# Mutating a minibinder against a Macro domain-containing protein

Our target is a Macro domain-containing protein: MQIHYRQAGLTVAEGDITRFDGDAIVNAANRSLLGGGGVDGAIHRAAGPQLLEACRALRQHDWPDGLPVGEVALTPGFRLPAGHVIHTVGPVYAESEDPRGQLAACYRHALALADEQGFTRLAFPAISTGVYGYPSAEAAAVVAEVMRERLPQLPGLEVTLVFFSAADAEAFVQVAGW

We start from this minibinder: MSRRRLRRLRRALRRLRRRMRRLQRRQRRLARESGHGVDDAERFRVWFQLLAASRAYRAVKREYEREAARQ

Predicted complex (target, then binder):
């Protein structure tokens, strides 16, 4: 990964999240949990078929109506270098009555789960900024606010924000004002 | 509705919490050892058991809280 920012438990990087070798990666999933395109598809391909089987078990036993927007669910990483996957569902920007609150909930709940699990290294992709339509600068402001608030409370946790392109990583750093 | 029922529920919560901690440690060991898919069936089984234990814990906790509120 190429690093664009690193300070105080936060790294902003350009790269492929499926190659992150920490305790967990976050998956930008859909409500079905049963796979999709984009980063979700890449994670499923890299993890192998047992990731889908675990997601089906979550749908059968814990989330029969789907994973709500802003909620999180944990699975093993299987063939991923990361030990686990934290699945979350971001808002579809134009359809949400509270896209800012829902996006923040994705990050807050993922951080809380990571802390509860005793994880020390966690990576996030961009959530909702692709086909879900969240404007990149507004999303970056939400993420920066959550990280500024929460990371001082989680000193054992190192977070990496992984962007697909250098331009996206650099834009995030500019908006965050770190 | 008795103090005896509250004690039974507390003991169940402690047992479930101990089981969850043991399963979490096993899950972490398996994640470190297998990084590339060795014994994926065991990882699935341990994760699935942990999921079930977590559900049981939450159900007993809700019952404990309801019973405590009656006291």
């Amino acid at each position: 990964m190429q690093i664009h920012y690193r300070q105080a438990g936060l790294t902003v990087a350009e790269g492929d999240i499926t190659r992150f070798d920490g305790d967990a990666i976050v998956n930008a999933a859909n409500r079905s949990l049963l796979g999709g395109g984009g980063v979700d598809g890449a994670i499923h391909r890299a993890a192998g078929p047992q990731l889908l089987e675990a997601c089906r078990a979550l749908r059968q036993h814990d989330w029969p109506d789907g994973l709500p927007v802003g909620e999180v669910a944990l699975t093993p990483g299987f063939r991923l270098p990361a030990g686990h996957v934290i699945h979350t569902v971001g808002p579809v920007y134009a359809e949400s009555e509270d896209p800012r609150g829902q996006l923040a909930a994705c990050y807050r709940h993922a951080l809380a789960l990571a802390d509860e699990q005793g994880f020390t290294r966690l990576a996030f992709p961009a959530i909702s900024t692709g086909v879900y339509g969240y404007p990149s600068a507004e999303a970056a402001a939400v993420v920066a606010e959550v990280m500024r608030e929460r990371l001082p409370q989680l000193p054992g946790l190192e977070v990496t924000l992984v962007f697909f392109s250098a331009a996206d990583a650099e834009a995030f750093v500019q908006v965050a004002g770190w | 509705m008795s103090r005896r029922r509250l004690r039974r529920l507390r003991r169940a919560l402690r047992r479930l919490r101990r089981r969850m901690r043991r399963l979490q440690r096993r899950q972490r060991r398996l994640a470190r050892e297998s990084g590339h898919g060795v014994d994926d069936a065991e990882r699935f089984r341990v994760w699935f058991q942990l999921l079930a234990a977590s559900r049981a814990y939450r159900a007993v906790k809700r019952e404990y809280e309801r019973e405590a509120a009656r006291q």

Every structure and effect we discuss comes from computation, and none from experiment.

## Round 1: R3E+H36Y

We begin with the binder's Arg3, in helix 1, and His36, in the loop. Neither keeps a steady hold on the target.

The pair is predicted to be severely damaging. No reliable binding arrangement emerges, for reasons the contacts don't reveal, and we keep the starting design as our parent sequence.

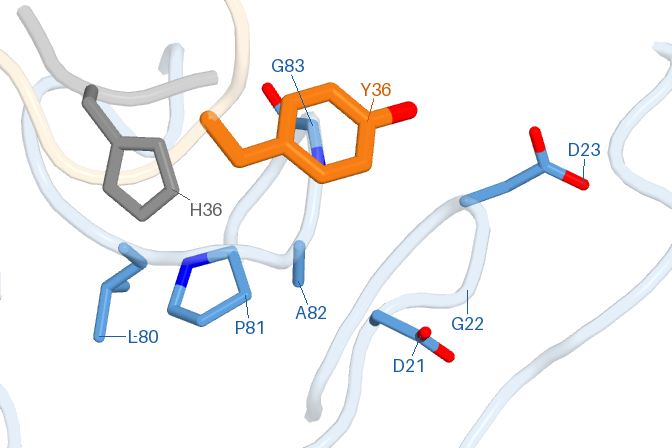
H36Y, overlaid on the parent's pose near target Leu80, Pro81 and Ala82, with the old side chain gray, the new one orange and target residues blue. Each close-up shows one of several predicted models, with close polar atoms joined by dashes; the text goes by what most predictions agree on, which may be fewer bonds.

## Round 2: Q27L+R28H+F44R

In binder helix 1, Gln27 hydrogen-bonds to and rests against target His84, while Arg28 bonds to the backbone of target Gln117. In helix 2, Phe44 lies against the target's Glu53, Ala54 and Phe78.

The combination is computed to be highly unfavorable, and the binder's placement becomes uncertain. Leucine's side chain cannot hydrogen-bond, histidine has less reach, and arginine puts charge where a ring sat. Any of these could be responsible.

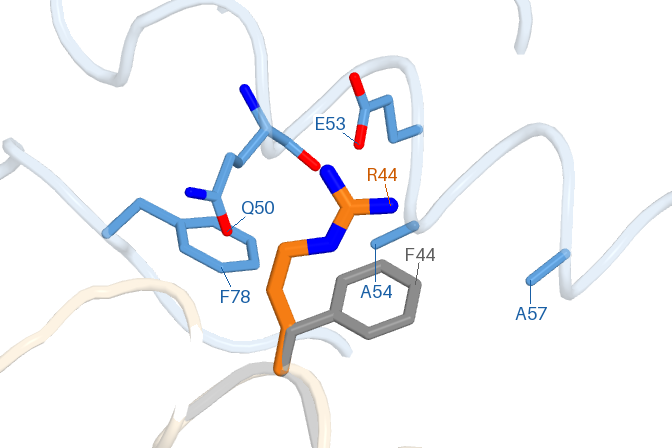
F44R, overlaid on the parent's pose beside target Glu53, Ala54 and Phe78.

## Round 3: G37N+F44L

The binder's loop residue Gly37 has no lasting partner, and Phe44 covers the patch we just saw.

Here the prediction is very harmful, with no dependable pose. Leucine may be too small a substitute for the ring, although losing a flexible glycine could also matter.

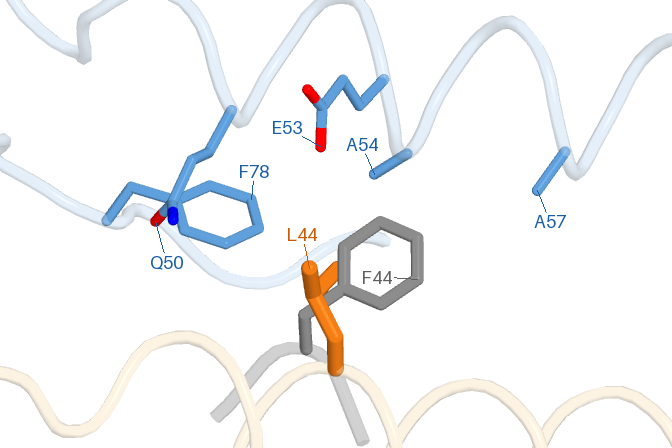
F44L beside target Glu53, Ala54 and Phe78.

## Round 4: R10E+E33S+G37E

Now take the binder's Arg10 and Glu33, in helix 1, and Gly37 again. None engages the target steadily.

These mutations are predicted to be harmless, but bring no gain, so the parent stays. The new residues also remain unengaged, while binder Arg28 and Arg43 lose bonds to the backbone of target Gln117 and Gly83, respectively. Glycine seems dispensable at 37, which points suspicion for round 3 toward F44L.

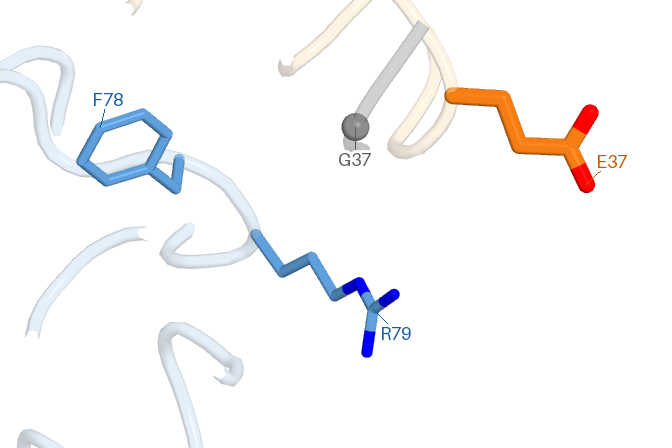
G37E near target Phe78 and Arg79.

## Round 5: H36Y+D40M

The binder's His36 is unengaged, and Asp40, in helix 2, leans on target Phe78.

This pair is computed to be favorable and becomes the parent sequence. Tyr36 packs against and hydrogen-bonds to target Arg79, and Met40 lies along target Gln50 and Glu53. Removing an acid near that glutamate may ease repulsion.

The binder also shifts. Its Arg17, Met20 and Gln24 pick up the target's Glu116–Gln117 stretch, while Gln27, Arg28 and Arg43 give up some earlier contacts. We cannot divide the credit, but Tyr36 is evidently acceptable here, making R3E the likelier problem in round 1.

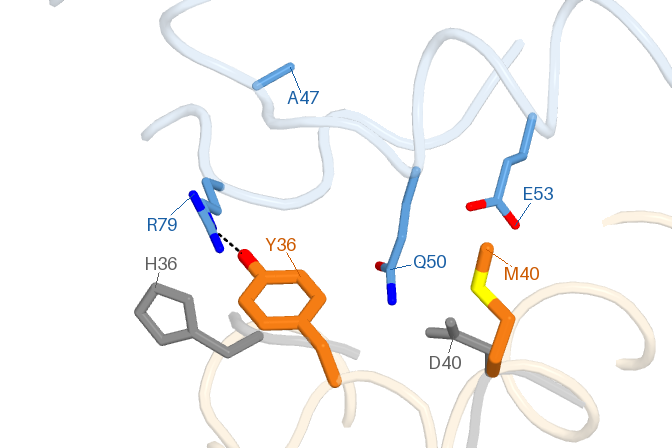
D40M and H36Y near target Gln50, Glu53 and Arg79, with the old binder overlaid on the new pose.

## Round 6: A31V+R55D

Binder Ala31, in helix 1, just brushes target Phe78. Arg55, in helix 2, grazes target Asp62.

A strongly damaging effect is predicted, and no trustworthy pose remains. Placing an aspartate near the target's Asp62 plausibly causes repulsion, though the valine isn't tested separately.

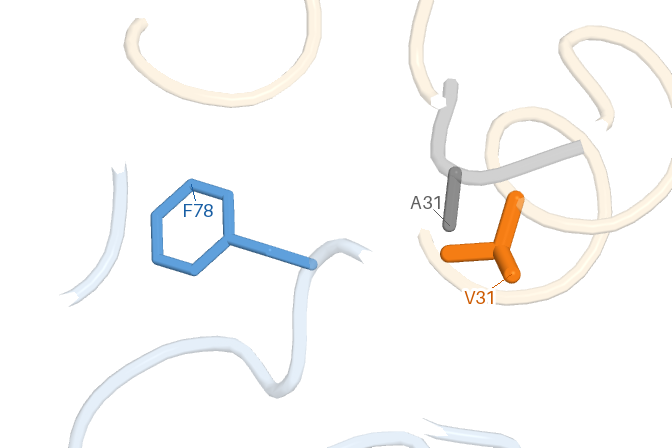
A31V beside target Phe78.

## Round 7: R21K+F48R+Y57W

Binder Arg21, in helix 1, has no regular partner. In helix 2, Phe48 only skims target Ala57 and His61, and Tyr57 rests on target Glu116.

The trio is predicted to be advantageous, and we carry it forward. Arg48 forms a salt bridge with target Asp62, Trp57 stays against Glu116, and Lys21 lightly touches target Gly118. Binder Ser54 also gains a hydrogen bond to Glu116. Trading an underused ring for a complementary charge is an appealing explanation, but all three may contribute.

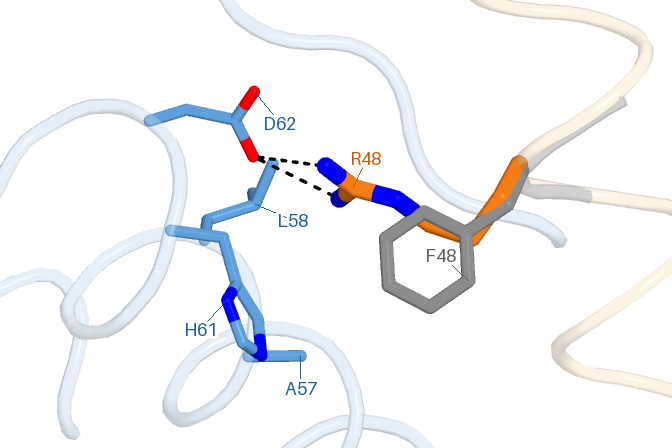
F48R near target Ala57, His61 and Asp62.

## Round 8: R17E+R43K

Binder Arg17, in helix 1, hydrogen-bonds to the backbone of target Asp115 and Glu116. Arg43, in helix 2, bonds to target Gln50 and lies against Phe78.

The result is computed to be sharply unfavorable, leaving the pose unresolved. Glutamate cannot donate arginine's hydrogen bonds and would face two acidic residues, so R17E looks the more disruptive mutation.

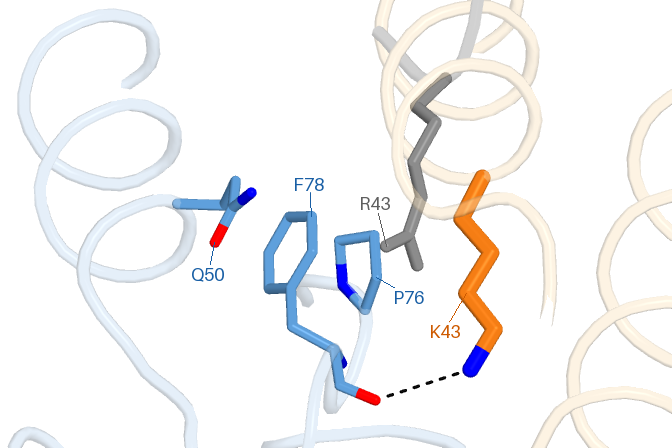
R43K near target Gln50, Pro76 and Phe78.

## Round 9: R17H+F44I+R58K

Binder Arg17 holds that same backbone, and Phe44 still covers target Glu53, Ala54 and Phe78. Arg58, in helix 2, forms a salt bridge with target Glu116.

Together, these are predicted to be extremely harmful, and the binder has no convincing placement. Each replacement is smaller, so lost reach or coverage could explain it.

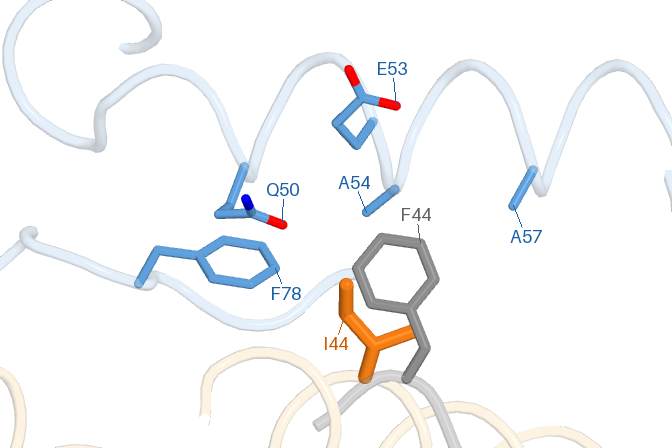
F44I beside target Glu53, Ala54 and Phe78.

## Round 10: K21R+R48F+R58K

We reverse two earlier mutations and revisit position 58. Binder Lys21 skims target Gly118, while Arg48 and Arg58 pair with target Asp62 and Glu116, respectively.

The computed effect is heavily unfavorable. Phe48 packs against target Ala57 and His61, but Arg21 and Lys58 find no stable partners. The binder shifts, regaining some starting contacts while its Arg17 loses the backbone bonds and Gln24 leaves target His84. The recovered contacts apparently cannot make up for these losses and the missing salt bridges.

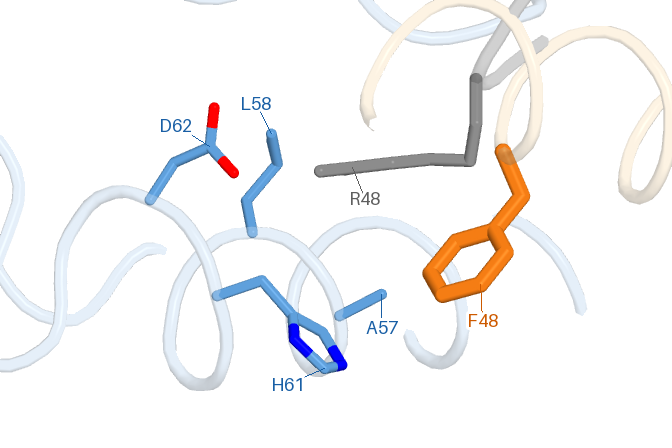
R48F near target Ala57, His61 and Asp62.

## Round 11: A31I+R43I

Binder Ala31 scarcely reaches target Phe78. Arg43 rests on that ring and hydrogen-bonds to target Gln50.

This pair is predicted to be helpful, giving us a new parent sequence. Ile31 now packs against Phe78, while Ile43 only grazes it and makes no bond to Gln50. Better nonpolar coverage from position 31 may outweigh that loss. The result also strengthens our suspicion of R55D in round 6 and R17E in round 8.

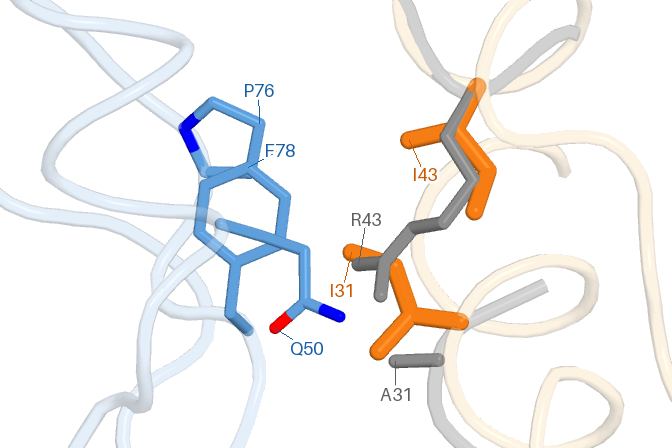
R43I and A31I near target Gln50, Pro76 and Phe78.

## Round 12: M20F+L23Y+Q27M

All three sit in binder helix 1. Met20 lightly touches target Glu116 and Gln117, Leu23 has no steady partner, and Gln27 rests on target Pro76 while hydrogen-bonding to His84.

The set is computed to be unfavorable. Phe20 packs against Glu116 and Gln117, and Tyr23 stays unengaged. Met27 contacts Pro76 and His84 but loses the hydrogen bond, which may be part of the cost.

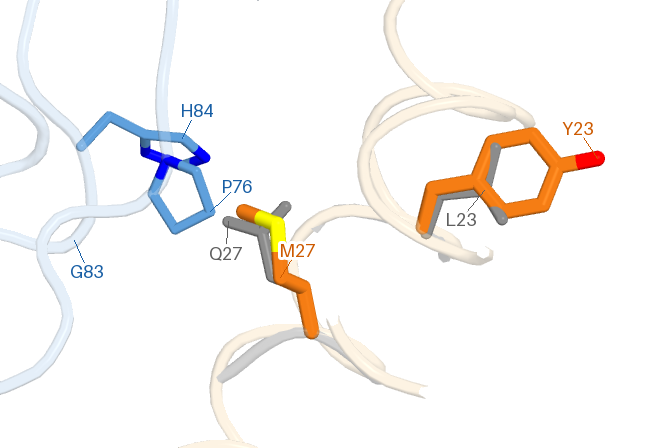
Q27M and L23Y near target Pro76, Gly83 and His84.

## Round 13: M20F+E65D

Again we replace the lightly engaged Met20, now with the binder's Glu65, a helix 2 residue without lasting target contacts.

The pair is predicted to be harmful. Phe20 leans on target Glu116 and Asp65 finds no partner, while binder Arg17 and Lys21 lose their hold on target Gly118. Perhaps the rigid ring disturbs its neighbors.

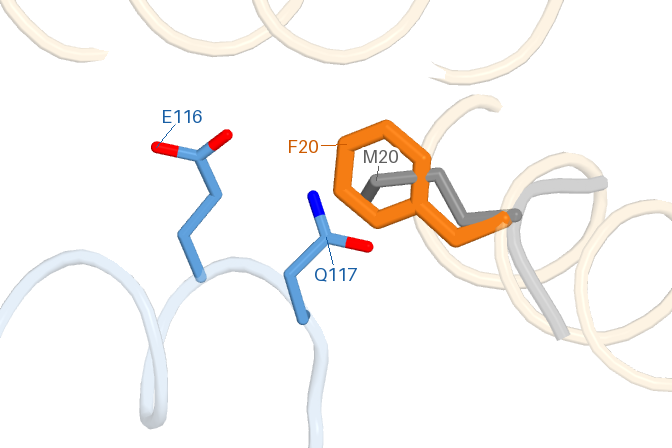
M20F beside target Glu116 and Gln117.

## Round 14: L6I+M20F+L23Y

Binder Leu6 and Leu23, both unengaged in helix 1, change alongside Met20, which brushes target Glu116 and Gln117.

This combination is predicted to be damaging. Phe20 packs against both residues, while Ile6 and Tyr23 add no steady contact. Binder Lys21 gains a bond to target Gln117's backbone and Arg55 pairs with target Asp62, but the Gly118 contacts disappear again. M20F is common to these three setbacks and is the likely cause, although never tested alone.

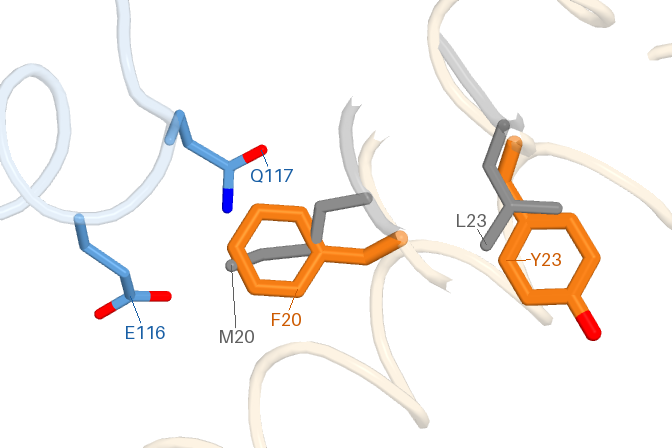
M20F and L23Y near target Glu116 and Gln117.

## Round 15: R28L+F44W+S54N

Binder Arg28 now bonds to the backbone of target Leu80 and Pro81. Phe44 covers its usual patch, and Ser54, in helix 2, hydrogen-bonds to target Glu116 and Gln117.

The mutations are predicted to be tolerated, without improvement, so we keep the parent. Leu28 disengages, Asn54 preserves the hydrogen bonds, and binder Leu50 meets target Gln117. Trp44 contacts target Glu53, Ala54 and Ala57 but leaves Phe78. Since the variants with arginine, leucine or isoleucine there fared much worse, position 44 may need an aromatic ring.

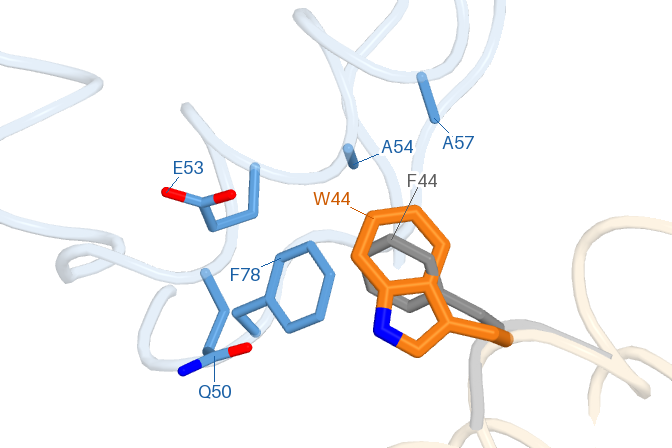
F44W beside target Glu53, Ala54, Ala57 and Phe78.

## What this target wants

Our best design comes from round 11 and carries R21K+A31I+H36Y+D40M+R43I+F48R+Y57W. It is computed to be far more favorable than the start, with a confidently modelled interface.

Here is its sequence: MSRRRLRRLRRALRRLRRRMKRLQRRQRRLIRESGYGVDMAEIFRVWRQLLAASRAWRAVKREYEREAARQ

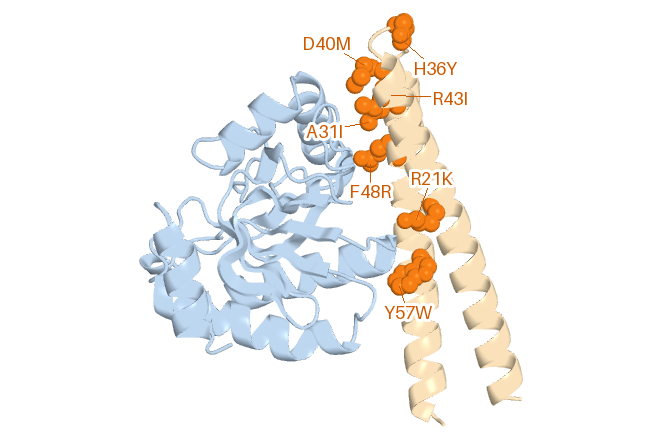
The final complex, with the target pale blue, the binder pale orange and side chains that differ from the start as orange spheres.

The predictions favor an aromatic and nonpolar center. Binder Trp47, never mutated, spans target Ala54, Ala57, Leu58, Thr75 and Pro76 and bonds to the backbone of Leu74. Around it, they favor an aromatic at binder position 44, Ile31 against target Phe78, and Met40 along target Gln50.

At the edges, they favor long, basic side chains: binder Arg48 for target Asp62, Arg58 for Glu116, and Arg17 and Lys21 for the backbone from Asp115 to Gly118. Binder Gln24, Gln27 and Ser54 supply hydrogen bonds to target His84, Glu116 and Gln117, while Trp57 rests on Glu116.

They disfavor acids at binder positions 17 and 55, a nonaromatic residue at 44, lysine at 58 and phenylalanine at 20. Because mutations always came in groups, each of these preferences remains an inference.